Review of a minibinder against a bacterial helix-turn-helix transcriptional regulator

The starting design is a 72-residue minibinder that rests its first and third helices on a largely helical face of the target, a bacterial helix-turn-helix transcriptional regulator. The structures and effects described here are all model predictions, untested by experiment.

Target: MGNGKLKQQFGRRLRVLRVLRDITQEQLAERCGVSVDHLSMLERGINGPSFDLLERLADVLGVRVKEMFDFELLEPREGA

Starting design: PETPESVVQEFILQFAEVARIKQGGSGILSERSLRLIERFARAMEAEILAVDDIDEAYRIGDRYLAEFPRAA

From the binder's first helix, Glu10, Phe11, Gln14 and Glu17 meet the target's Arg12, Arg13 and Arg15, while Glu17, Val18, Arg20 and Ile21 lie against its Val16, Leu20 and Leu74. From the third helix, Asp55, Asp62 and Arg70 form salt bridges with the target's Arg44, Arg18 and Asp22, respectively. Binder Leu65 rests on target Arg15 and Val19, and binder Tyr58 and Glu2 also reach target Arg44. Each candidate makes one edit to the binder and is compared with the running best, initially this design.

The first candidate, Glu10Lys, is expected to reduce affinity sharply. In the first helix, the glutamate lies along target Arg12 and forms a salt bridge with it. With lysine, no reliable bound arrangement emerges, plausibly because an attraction becomes a repulsion between positive charges.

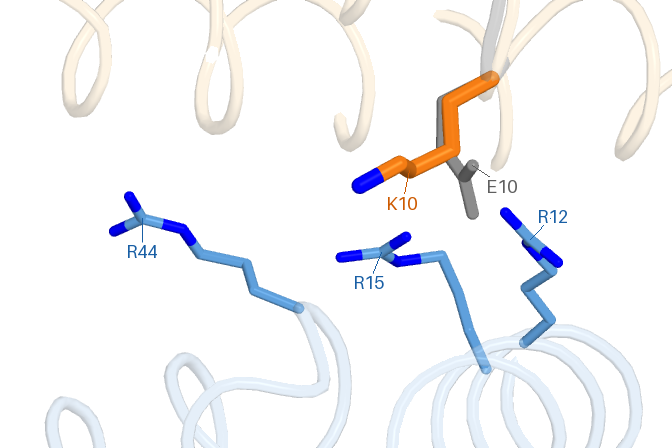
Glu10Lys laid onto the earlier design's pose near target Arg12, Arg15 and Arg44, with the old side chain gray, the new one orange and target residues blue. In every panel, a dashed line is a polar contact in that particular model; the text counts only contacts that most of the models share.

With Phe11Glu, predicted affinity is much lower. The first-helix phenylalanine rests against target Arg15, and the glutamate variant cannot be placed with confidence. An acid might seem a natural partner for arginine, but the result suggests that the ring's broad nonpolar surface matters more here.

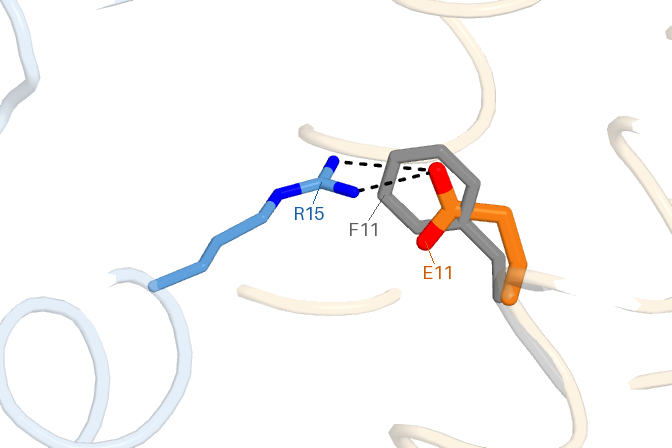
Phe11Glu beside target Arg15.

Phe11Tyr is predicted to bind more weakly. Tyrosine retains the ring that meets target Arg15 and adds only a hydroxyl, yet its docking is also uncertain. The site may be poorly suited to a polar group at the ring's tip.

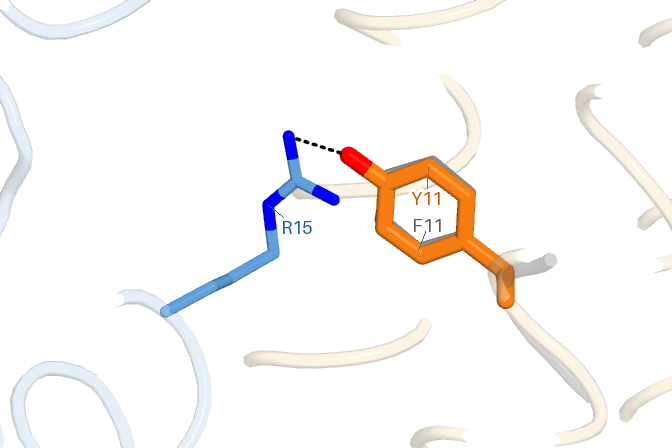
Phe11Tyr with target Arg15.

Ile54Trp is computed to be strongly unfavorable. This third-helix isoleucine only grazes target Arg44, and tryptophan leaves the complex without a dependable pose. So slight a contact explains little, though the bulky ring might crowd the interface or the binder's own fold.

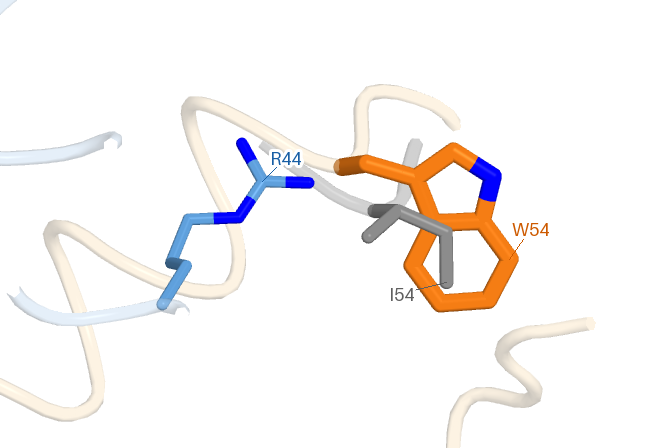
Ile54Trp near target Arg44.

The Glu2Arg candidate is expected to be a weaker binder. From a loop near the binder's N-terminus, the glutamate forms a salt bridge with target Arg44. The arginine variant has no convincing placement, consistent with like charges repelling even at this outlying position.

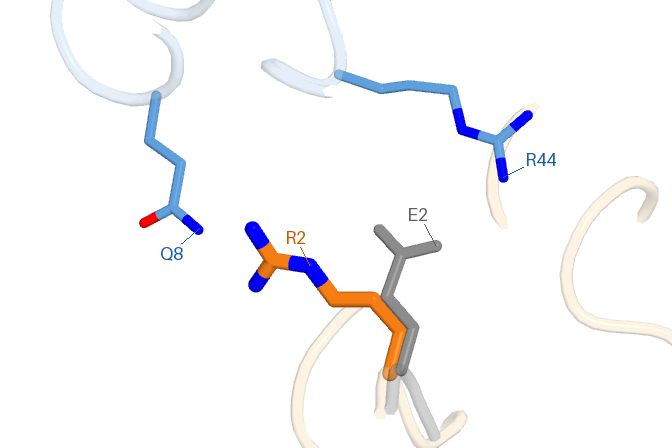
Glu2Arg with target Gln8 and Arg44.

Asp62Asn leaves predicted affinity about the same. In the third helix, the aspartate pairs with target Arg18 and touches Gln25, but also sits near the target's like-charged Glu43. Asparagine makes no persistent target contact, and the binder docks differently, so this tie says little about the charge's value in the original arrangement. Aspartate stays.

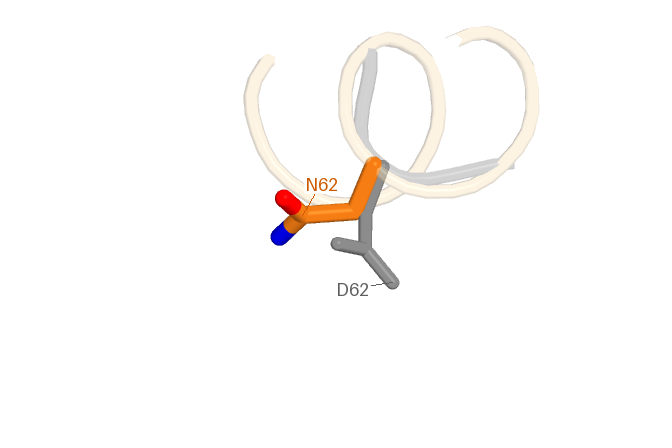
Asp62Asn, with the old binder laid onto the new pose and no target residue close enough to draw.

Pro69Asn is expected to enhance affinity greatly. Near the end of the third helix, proline only brushes target Val19. Asparagine packs against the target's Val19 and Leu20 and hydrogen-bonds to the Val19 backbone. These contacts may help, as may removing proline's constraint on the helix. The edit is carried forward in a new running best.

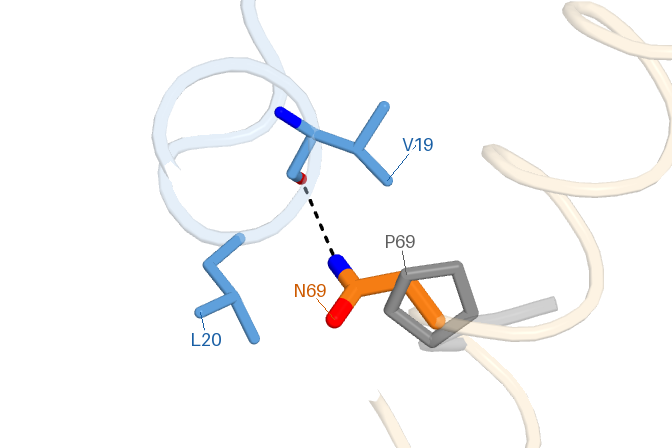
Pro69Asn beside target Val19 and Leu20.

Tyr58Gln is predicted to bind far more weakly. The third-helix tyrosine lies against target Arg44, whereas glutamine finds no lasting partner and the binder shifts to another pose. An aromatic face suits arginine's flat, charged end, and that pairing probably helps position the binder.

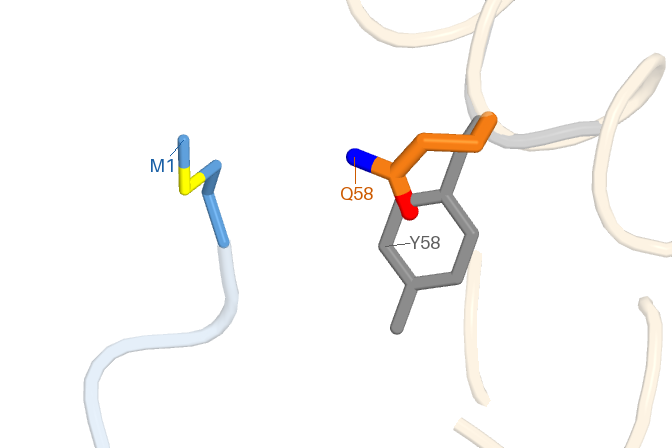
Tyr58Gln, with the old binder laid onto the new pose and target Met1 drawn.

For Arg70Tyr, predicted affinity is substantially lower. At the end of the third helix, arginine forms a salt bridge with Asp22 in a target loop. Tyrosine still reaches that aspartate through a hydrogen bond, but a neutral donor appears to be a poor substitute for a positive charge.

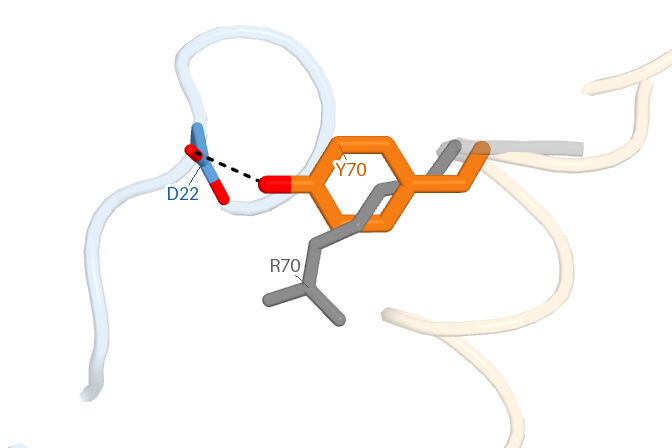
Arg70Tyr with target Asp22.

Gln14Leu is expected to be a stronger binder. The first-helix glutamine hydrogen-bonds to the target's Arg12 backbone and to Arg15. Leucine gives up both bonds and packs against Arg12 instead. Arginine has a hydrocarbon stem, and covering it may be worth more than hydrogen bonds that compete with water. Leu14 joins Asn69 in the running best.

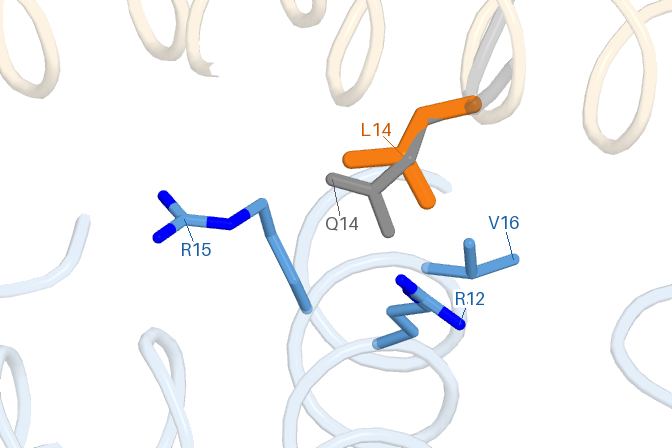
Gln14Leu among target Arg12, Arg15 and Val16.

Asn69Ser is computed to be roughly neutral. Serine loses the hydrogen bond to target Val19 and only skims Val19 and Leu20, while binder Glu17 loses its contact with target Val16. Asparagine is retained, but its particular contacts appear dispensable, which suggests that the earlier gain owes something to removing proline.

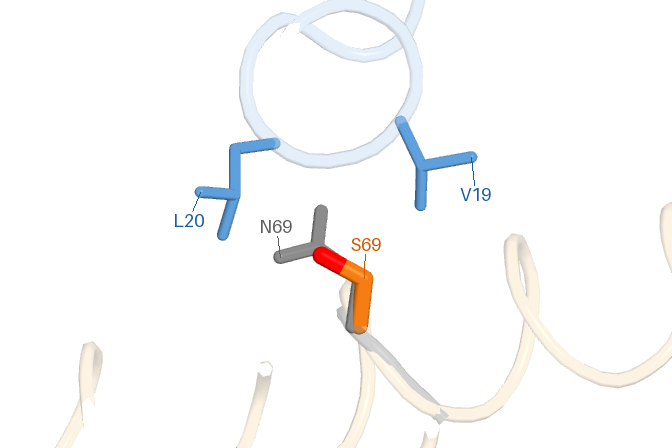
Asn69Ser near target Val19 and Leu20.

With Leu14Ile, predicted affinity is essentially unchanged. Isoleucine sits against target Arg12 as leucine does, so the position seems to accept either branching pattern in a nonpolar side chain of this size. Leucine remains.

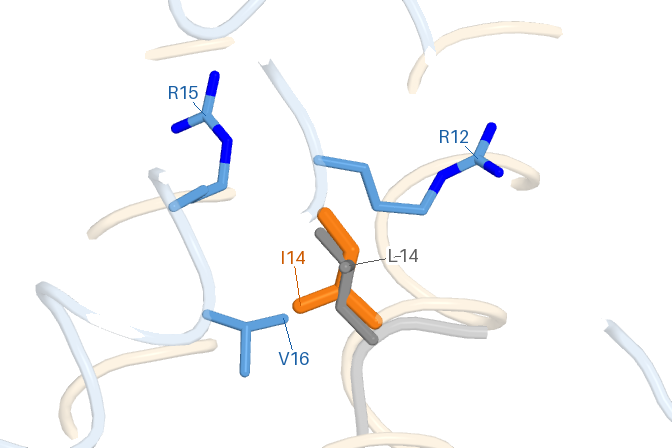
Leu14Ile with target Arg12, Arg15 and Val16.

Ile21Val is expected to bind about as tightly as the running best. Both side chains reach from the first helix to target Leu20, although with valine, binder Glu17 no longer rests on target Val16 and Leu73. The smaller hydrophobe seems sufficient and those Glu17 contacts expendable. Isoleucine is kept.

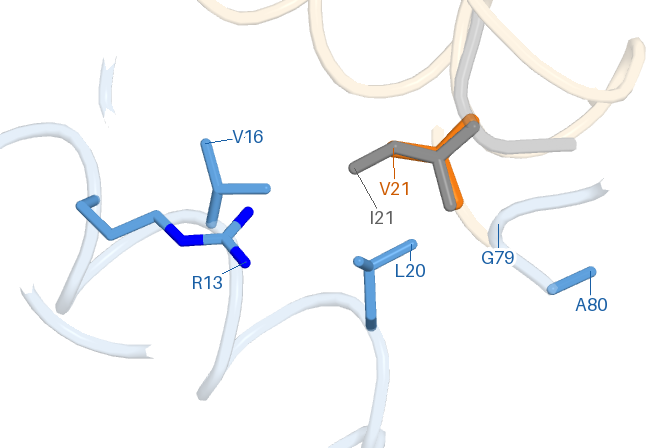
Ile21Val with target residues including Arg13, Val16 and Leu20.

Asn69His makes little difference to predicted affinity. Histidine preserves the packing against target Val19 and Leu20 without the backbone hydrogen bond. Like serine, it suggests that a polar residue can serve here without that bond. The running best keeps asparagine.

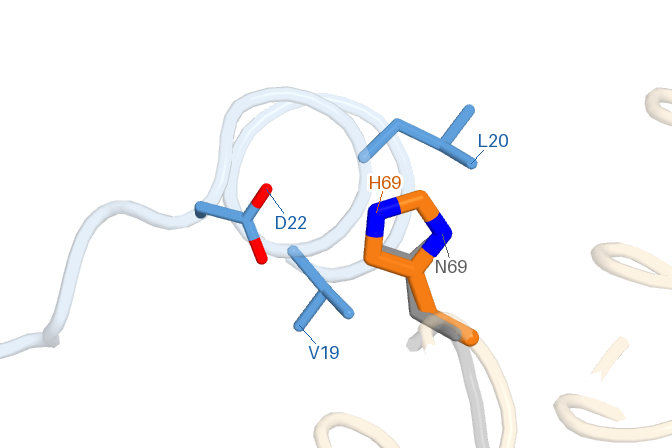
Asn69His beside target Val19, Leu20 and Asp22.

Asp62Phe is expected to reduce affinity severely. In the running best, the aspartate bridges to both target Arg15 and Arg18, still close to Glu43. The phenylalanine variant yields no trustworthy pose. Since asparagine was tolerated earlier, albeit with different docking, lost charge may not be the whole cause, and a large nonpolar ring probably fits badly among these charged residues.

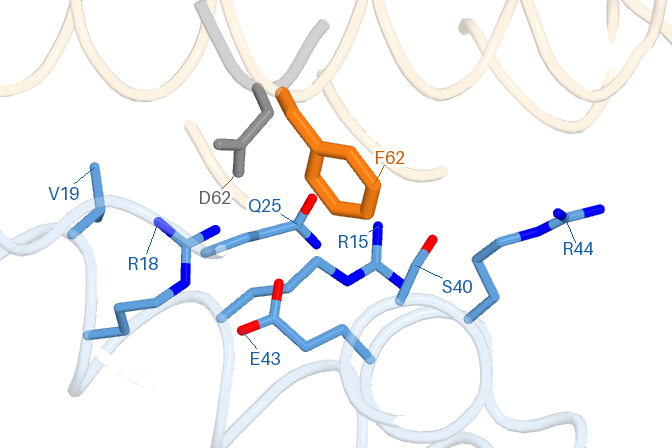
Asp62Phe with target residues including Arg15, Arg18, Gln25 and Glu43.

Phe11Tyr, now made alongside Leu14 and Asn69, is again computed to be unfavorable. Tyrosine hydrogen-bonds to target Arg15 where phenylalanine packs against it. That arginine gains a salt bridge with binder Glu10 and contact with Leu14, but loses its bridge with Asp62 and contact with Leu65. The hydroxyl may draw Arg15 toward the binder's first helix at the expense of the third.

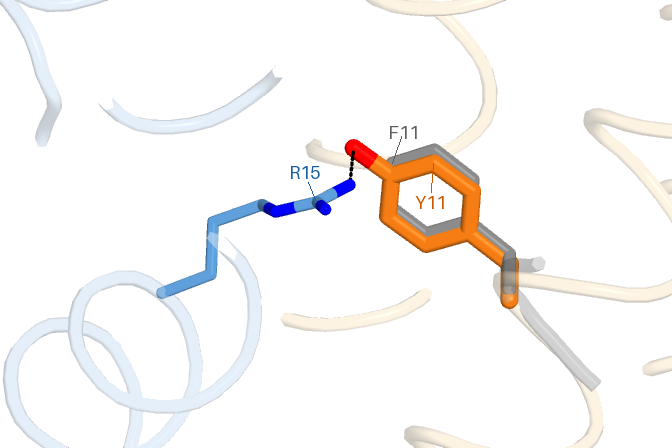
Phe11Tyr next to target Arg15.

The Asn69Leu candidate is expected to be a much weaker binder. Leucine still packs against target Val19 and Leu20, but the backbone hydrogen bond goes, and binder Ile21 loses touch with target Leu20. Serine and histidine manage without that bond, so a likelier cause is that leucine's branched, nonpolar bulk disturbs the neighboring packing.

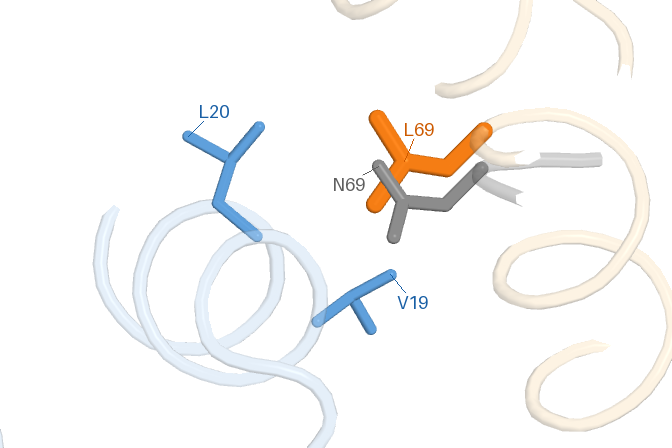
Asn69Leu against target Val19 and Leu20.

With Arg20Val, predicted affinity is far lower. By this stage the first-helix arginine makes only glancing contact with target Leu73, and valine makes no consistent target contact. That small change does not account for the result. Valine's poorer fit to helices may unsettle the binder itself.

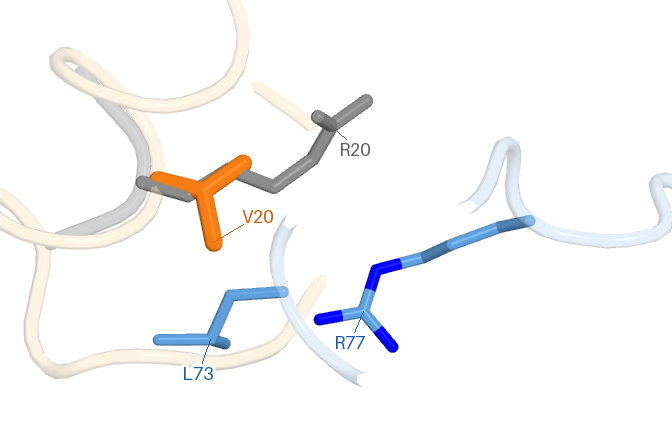
Arg20Val near target Leu73 and Arg77.

Leu14Lys is predicted to bind much more weakly. Leucine's packing on target Arg12 gives way to a complex with no well-defined pose. Lysine has a hydrocarbon stem too, but its positive tip is probably unwelcome near the target's Arg12 and Arg15.

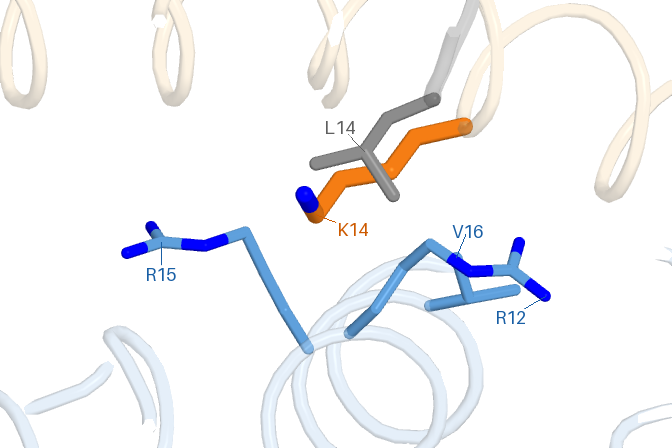
Leu14Lys among target Arg12, Arg15 and Val16.

The best design overall carries Pro69Asn and Gln14Leu. Its interface is modelled with confidence, and its predicted affinity is much higher than that of the start.

Final design: PETPESVVQEFILLFAEVARIKQGGSGILSERSLRLIERFARAMEAEILAVDDIDEAYRIGDRYLAEFNRAA

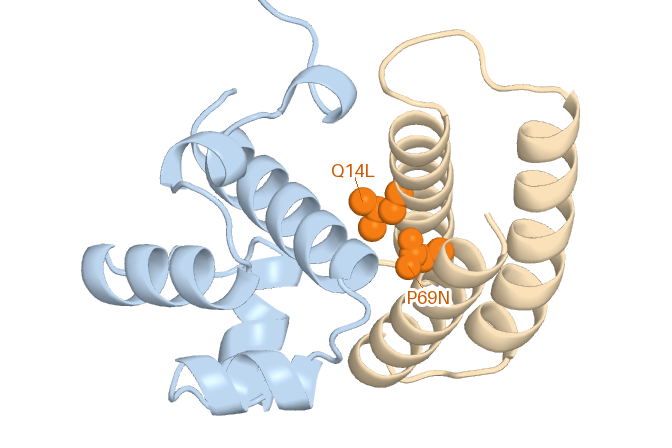
The whole final complex, with the target pale blue, the binder pale orange and the side chains that differ from the start as orange spheres.

The predictions favor a binder that meets this target's arginines with both acids and nonpolar surfaces. Acids belong at binder positions 10 and 2, facing target Arg12 and Arg44. Phenylalanine is preferred at 11 against target Arg15, leucine or isoleucine at 14 against Arg12, and tyrosine at 58 against Arg44. Aspartate at 62 bridges target Arg15 and Arg18 in the final model, though asparagine fares similarly in a different pose. Binder Asp55 and Leu65 also belong to this interface but were never varied.

Around the target's Val19, Leu20 and Asp22, the predictions favor asparagine, serine or histidine at binder position 69, isoleucine or valine at 21, and arginine at 70. They argue against positive charge at 2, 10 and 14, glutamate or tyrosine at 11, large rings at 54 and 62, and proline or leucine at 69. They also favor keeping the ring at 58, the charge at 70, and Arg20, despite how little that residue touches the target.